# Side-chain changes in a minibinder against a Fusobacterium DUF1007 protein

The target was a DUF1007 family protein from Fusobacterium, possibly a single domain of it.

Target sequence: MKKIMMGMIFYFCFLFQDSLAHPHVFFDTQVSIQIEKKKMEGVEVTLLLDEMNTLLNQKVFRASKEGDVKDKNIVFLKYLYSHIRVFWNGKRIPKQDILFELAMLEEEQLRIDFFVSIDKPIQPKDKLSISFYDTDYYYTYDYNKSSFHLNGLEKGRWNTRFYTDKGISFYFKTVHPDIYEVIFE

Its site combined strands and helices. The strands offered nonpolar L99, F100, L102 and F115 alongside E101, S117 and D119, while the helices supplied I74, L77, Y81 and the polar K78, K95, Q96 and D97.

The starting binder, 67 residues long, met this surface with its second and third helices.

Starting sequence: SEEQEARIRQLAAEITRIATEELPPELGKRFMYNLKYFLDRHASGEISAAKAIIGLEMLLDDAEEAA

Modelled complex:
């Protein structure tokens, strides 16, 4: 087994690999796009872990001391970075710009918030693309067009699209990710 | 707490050292910008010291990997 932190969620999945087909970890996903004075500040991502995996991970989070939490929580949280795919004008925002904000228990679901820092002035035809997927298909992120909220635009001069990108495939070429796209005036 | 505030200062100092002394200038500026994000939100009360520490520890880990 790779890392103990990689094993918290995957430990559950690992236990089922020998007896059951690929169990899934499920996140309800909400996104708030933050714009201030014609600048793309970034993207606020809220993930709500399903109740079963919350219970399993809640013990690990509660058992971790502040000084010892690094390998357990940091590896898990950084693993989630790889599933957060934010593109500004076709360039993926790198992992060091994905900033952890909080983890807390909210009504029996572990809530994890990240801020994806962009900090770029908005020009005509600039494009923001957002998606959440795990190419290993152990994690599933539940979102639709209404999961995305644009904040800070006074009068919207933008177009949004929500579509399935069939150019990206995984899990025996049967799964394709949904993309939320904003094109500014 | 006083201990948490001391830890925040320690993390900020180490991230600053790596960003300014060990990384290319443009990448170092991104780390300094992201450090400021945590410090400002903690100072404003938007995040607790405990949450800031976790975020800064993850940022430090990323800085060490980049160096």
């Amino acid at each position: 087994m790779k890392k103990i932190m990689m094993g918290m969620i995957f430990y559950f999945c690992f236990l089922f690999q020998d007896s059951l087909a690929h169990p899934h970890v499920f996140f309800d996903t909400q996104v708030s796009i933050q714009i201030e004075k014609k600048k793309m500040e970034g993207v606020e991502v809220t993930l709500l872990l399903d109740e079963m995996n919350t219970l399993l991970n809640q013990k690990v989070f509660r058992a971790s001391k502040e000084g010892d939490v690094k390998d357990k929580n940091i590896v898990f949280l950084k693993y989630l970075y790889s599933h957060i795919r934010v593109f500004w004008n076709g360039k993926r925002i790198p992992k060091q710009d994905i900033l952890f904000e909080l983890a807390m228990l909210e009504e029996e679901q572990l809530r994890i918030d990240f801020f994806v820092s962009i900090d770029k002035p908005i020009q005509p035809k600039d494009k923001l693309s957002i998606s959440f997927y795990d190419t290993d298909y152990y994690y599933t992120y539940d979102y639709n067009k209404s999961s995305f909220h644009l904040n800070g635009l006074e009068k919207g001069r933008w177009n949004t699209r929500f579509y399935t990108d069939k150019g990206i495939s995984f899990y025996f070429k049967t799964v394709h990710p949904d993309i939320y796209e904003v094109i500014f005036e | 707490s006083e201990e948490q505030e001391a830890r925040i200062r320690q993390l900020a100092a180490e991230i600053t050292r790596i960003a300014t002394e060990e990384l290319p200038p443009e990448l170092g500026k991104r780390f300094m910008y992201n450090l400021k994000y945590f410090l400002d939100r903690h100072a404003s009360g938007e995040i607790s010291a405990a949450k800031a520490i976790i975020g800064l520890e993850m940022l430090l880990d990323d800085a060490e990997e980049a160096a």

All structures and binding effects described here were computed, not measured.

## 1. N34D/G55A

Binder N34, on helix 2, hydrogen-bonded to the target's D97, S117 and Q96 backbone and rested on L99. G55, on helix 3, grazed target F100. With both changes made, the binder was predicted to bind far more loosely than the start. No reliable pose emerged, but an aspartate would lack the amide's hydrogen-bond donor and probably repel target D97.

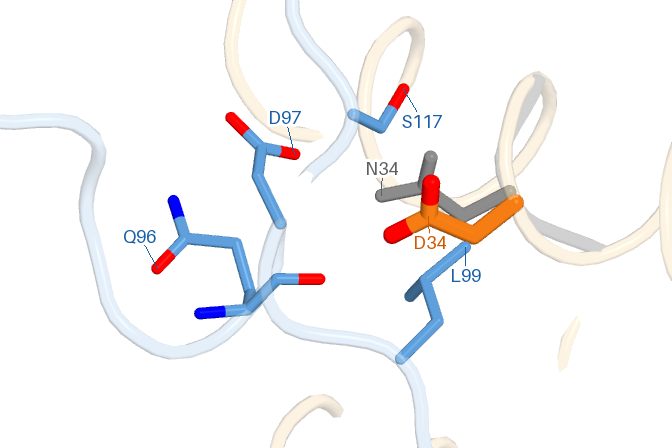
N34D laid onto the earlier pose near target Q96, D97, L99 and S117, with the old side chain gray, the new one orange and target residues blue. Dashes in these pictures mark polar contacts in a single prediction; the text follows the consensus of the predictions, so the two can differ.

## 2. R7Y/R41K

Binder R7, on helix 1, had no lasting target contact, while R41, on helix 2, formed a salt bridge with target E101. Against the start, this mutant was computed to be about equivalent and was not kept. Y7 found no partner, K41 scarcely reached target E101, and binder E65 lost its bridge to target K95. Apparently neither bridge was essential.

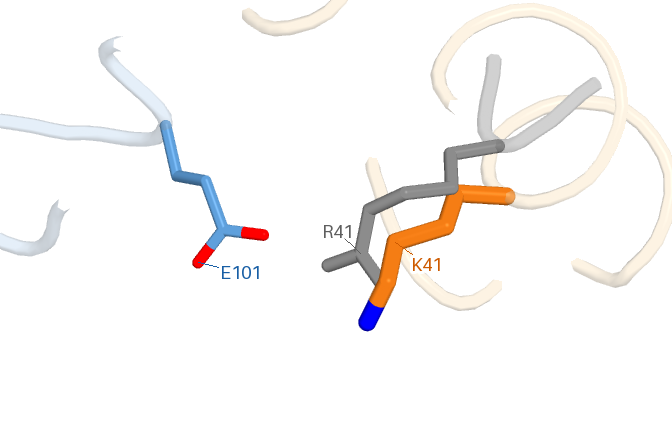
R41K beside target E101.

## 3. Q4R/G55V

Binder Q4, on helix 1, made no steady contact, and G55 only brushed target F100. Compared with the start, the pair produced similar predicted binding and was set aside. R4 stayed free and V55 settled against target F100 and E101, but binder N34 lost its bond to the target's Q96 backbone. Gain and loss may have cancelled.

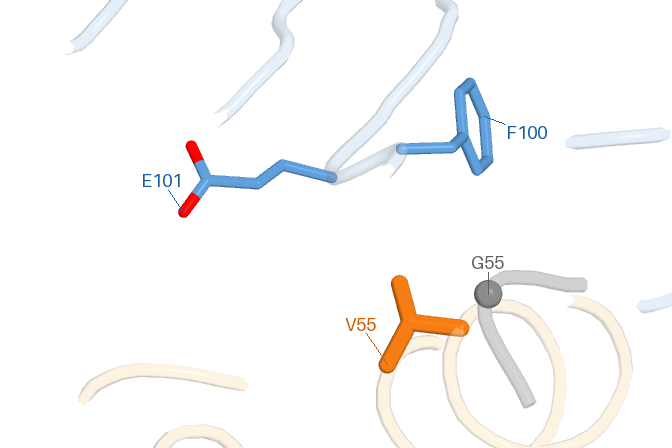
G55V beside target F100 and E101.

## 4. F38H/E65N

Binder F38, on helix 2, lay against target L99, and E65, on helix 3, paired with target K78 and K95. Together the changes severely impaired predicted binding, and the binder could not be placed with confidence. A more polar ring against leucine, or the missing charge beside the lysines, could have been responsible.

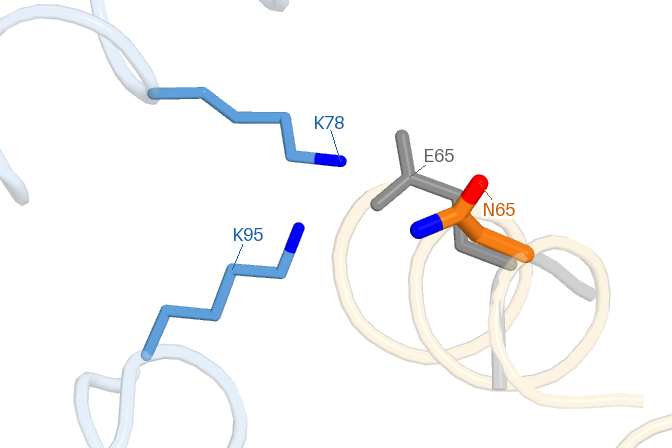
E65N superimposed on the earlier pose, with target K78 and K95.

## 5. A50G/E65F

On the binder's third helix, A50 had no regular target contact, whereas E65 bridged to target K78 and K95. Grafting these changes onto the start greatly loosened its modelled grip, leaving no trustworthy pose. The repeated loss of E65 suggested that its charge mattered, although glycine could also have destabilized the helix.

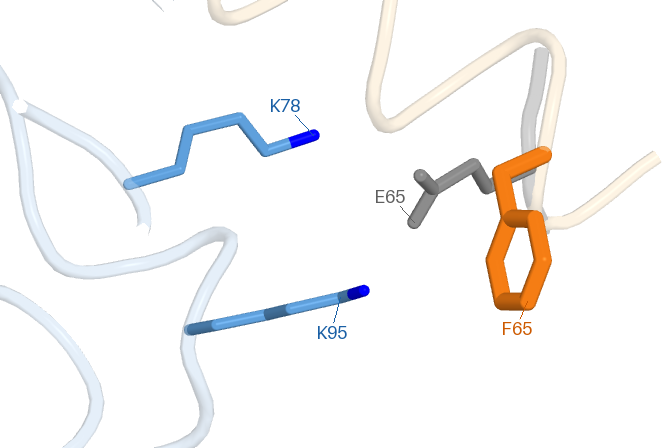
E65F laid onto the earlier pose, with target K78 and K95.

## 6. F31L/N34D

Binder F31, on helix 2, leaned on target Q96, a turn from N34 and its bonds to target Q96, D97 and S117. With both replaced, the binder was expected to bind far more weakly, and its placement was uncertain. Both mutants carrying N34D had now fared alike, pointing to the aspartate without isolating it.

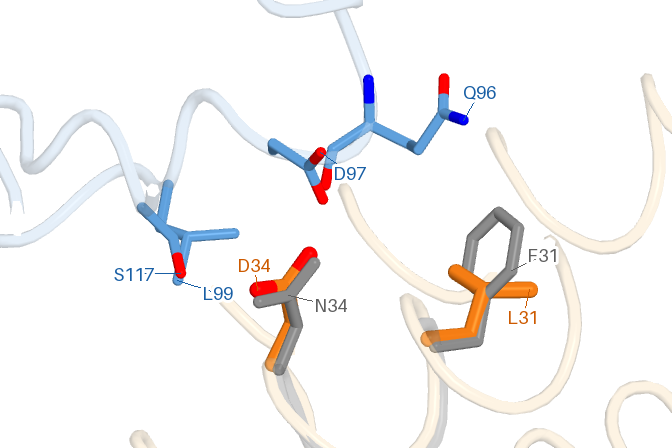
N34D and F31L overlaid on the earlier pose, with target Q96, D97, L99 and S117.

## 7. R30N/R41E

On binder helix 2, R30 formed salt bridges with target D97 and D119 and a hydrogen bond with S117, while R41 paired with target E101. Set against the start, the mutant was predicted to be far worse. There was no dependable structure, but removing both arginines and adding an acid plausibly mismatched this acidic surface.

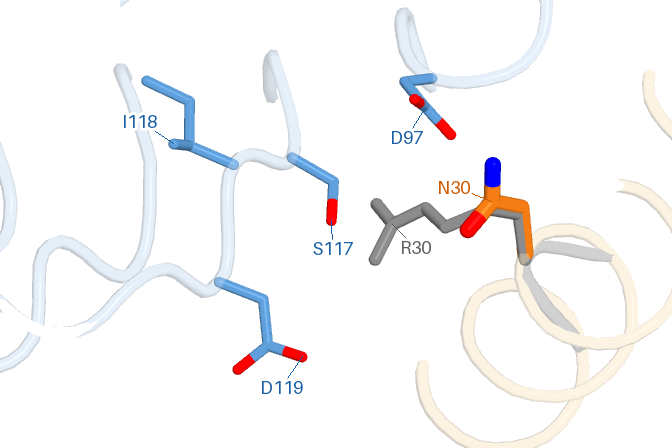
R30N placed on the earlier pose, with target D97, S117, I118 and D119.

## 8. Y33K/Y37R

Also on helix 2, binder Y33 lay on target D119 and hydrogen-bonded to it. Y37 covered target L99, E101 and F115 and bonded to E101. Relative to the start, the changes produced weaker predicted binding and no convincing pose. Positive charge, even near acids, seemed a poor substitute for the packing of the rings.

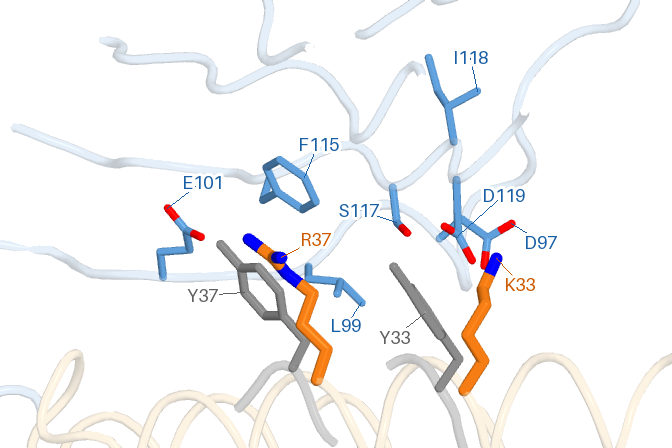
Y37R and Y33K with target residues including L99, E101, F115 and D119.

## 9. F31L/F38Y

The binder's F31 and F38 rested on target Q96 and L99, respectively. Changing both hardly moved predicted binding, so the start remained the best design so far. Y38 kept target L99 and added a bond to the F100 backbone, while L31 lost contact and binder N34 released target S117. That F31L was tolerated here strengthened the case against N34D in mutant 6.

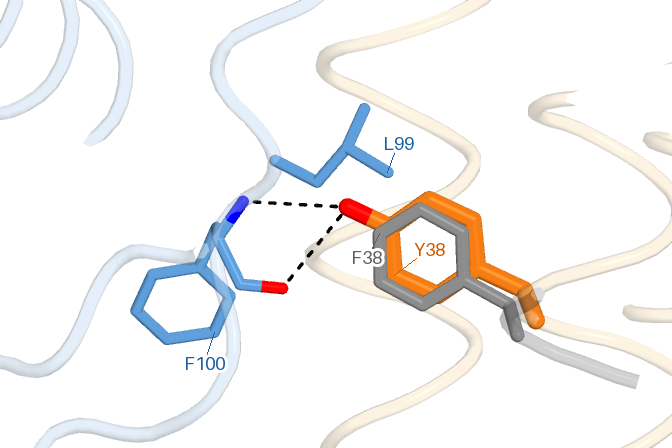
F38Y beside target L99 and F100.

## 10. F38L/E57Q

Binder F38 sat on target L99, and E57, on helix 3, skimmed target K70 and I74. Introducing both changes greatly tightened the predicted grip, and this became the best design so far.

L38 still met target L99, and Q57 now lay against target I74. Elsewhere, binder Q4, I47 and K51 gained packing on target E66, E101 and F100, respectively, while binder Y33 lost its hydrogen bond to target D119. The smaller leucine, the neutral glutamine or both may have let the helices seat more closely.

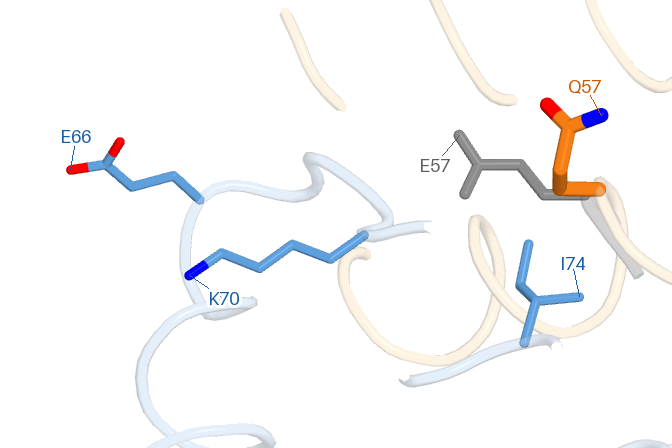
E57Q with target E66, K70 and I74.

## 11. Q4E/Y33R

Binder Q4 now touched target E66 and bonded to the target's K65 backbone, while Y33 lay on target D119 and bonded to target E41. Once changed at both positions, the binder was predicted to hold more loosely than mutant 10.

E4 only grazed target K65. R33 engaged target D97, D119 and S117, but binder R30 lost its links to the latter two. The arginines probably competed for the same partners.

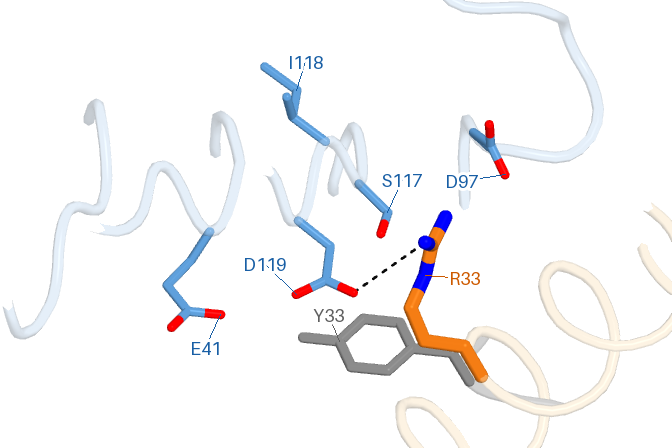
Y33R with target E41, D97, S117, I118 and D119.

## 12. Q4N/K51M

Binder Q4 contacted target K65 and E66, and K51, on helix 3, lay across target F100, L102 and A103. Against mutant 10, the computed result was far better, and both changes were carried forward.

N4 had no steady contact, and M51 touched the same residues as the lysine had, so the contacts alone did not explain the gain. Methionine likely covered this nonpolar patch without the cost of partly burying a charge, although Q4N may have contributed.

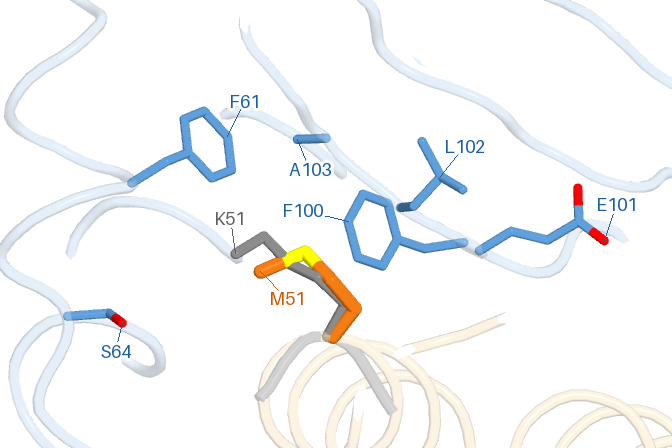
K51M with target F61, S64, F100, E101, L102 and A103.

## 13. M51V/L59Q

Binder M51 covered target F100, L102 and A103, while L59, further along helix 3, lightly touched target Q96 and L99. Compared with mutant 12, the pair gave looser predicted binding. V51 reached target F100 and E101 but no longer L102 or A103. Q59 bonded to the target's Q96 backbone and met L99. Valine was perhaps too short, or glutamine too polar for its surroundings.

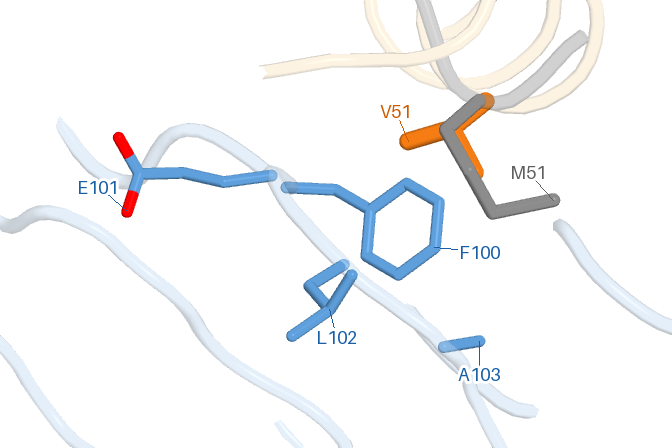
M51V with target F100, E101, L102 and A103.

## 14. R30E/I47A

Binder R30 held target D97, D119 and S117, and I47, in the loop before helix 3, rested on target E101. These changes sharply reduced predicted binding relative to mutant 12, and no pose was reliable. Repulsion between glutamate and the target's aspartates was the likeliest cause, with lost isoleucine packing possibly adding to it.

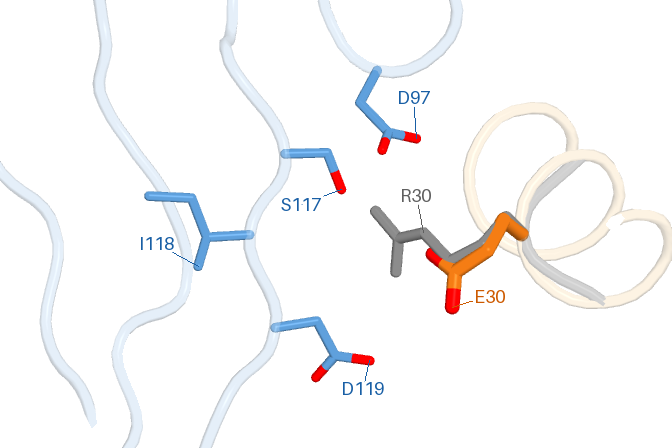
R30E superimposed on the earlier pose, with target D97, S117, I118 and D119.

## 15. Y37K/G55V

Binder Y37 spanned target L99, E101 and F115, and G55 just reached target F100. Adding both changes to mutant 12 greatly weakened its modelled grip and left its position unresolved. Since G55V had been tolerated in mutant 3, albeit in another background, suspicion fell mainly on the lost tyrosine.

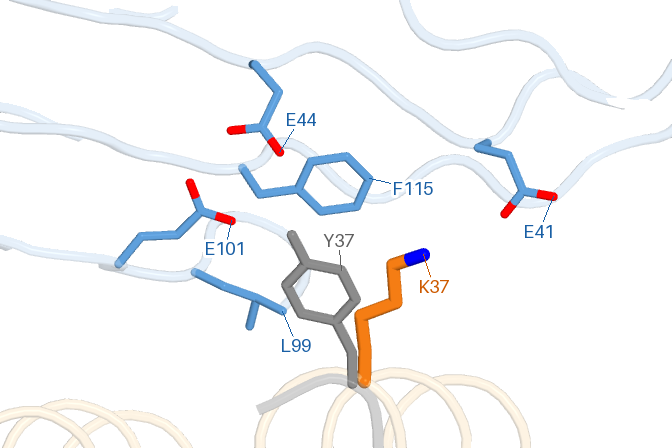
Y37K with target E41, E44, L99, E101 and F115.

## The best design and what the target wanted

The best design overall was mutant 12, which carried Q4N/F38L/K51M/E57Q and was predicted to bind far better than the start, with a confidently modelled interface.

Final sequence: SEENEARIRQLAAEITRIATEELPPELGKRFMYNLKYLLDRHASGEISAAMAIIGLQMLLDDAEEAA

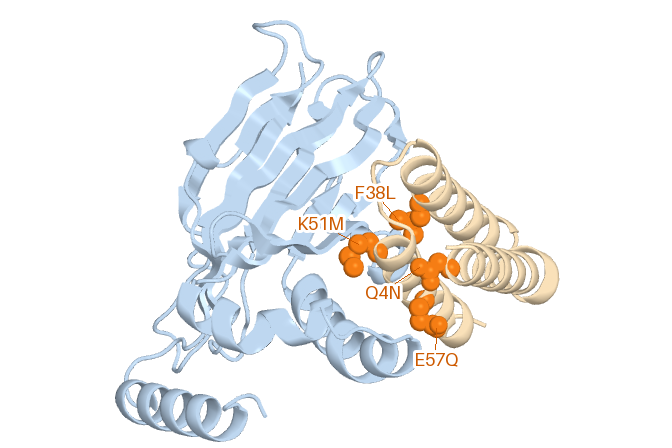
The final complex, with the target pale blue, the binder pale orange and side chains differing from the start as orange spheres.

On binder helix 2, the predictions favored arginine at 30 for target D97 and D119, a neutral amide at 34 for target Q96, D97 and S117, and tyrosine at 37 over target L99, E101 and F115. Position 38 suited a hydrophobic side chain against target L99, leucine in the best design, while 31 and 41 appeared to tolerate conservative replacements.

On helix 3, they favored methionine at 51 for target F100, L102 and A103, glutamine at 57 against target I74, and an acid at 65 near the target's lysines. Binder I54 and M58 also packed around target F100, D61 paired with target K78, and D62 bonded to target Y81, though none of these was varied.

The predictions disfavored acids at binder positions 30 and 34, a basic residue replacing Y37, a competing arginine at 33, a short side chain at 51 and loss of the charge at 65. Because every mutant carried two changes, each of these preferences remained an inference.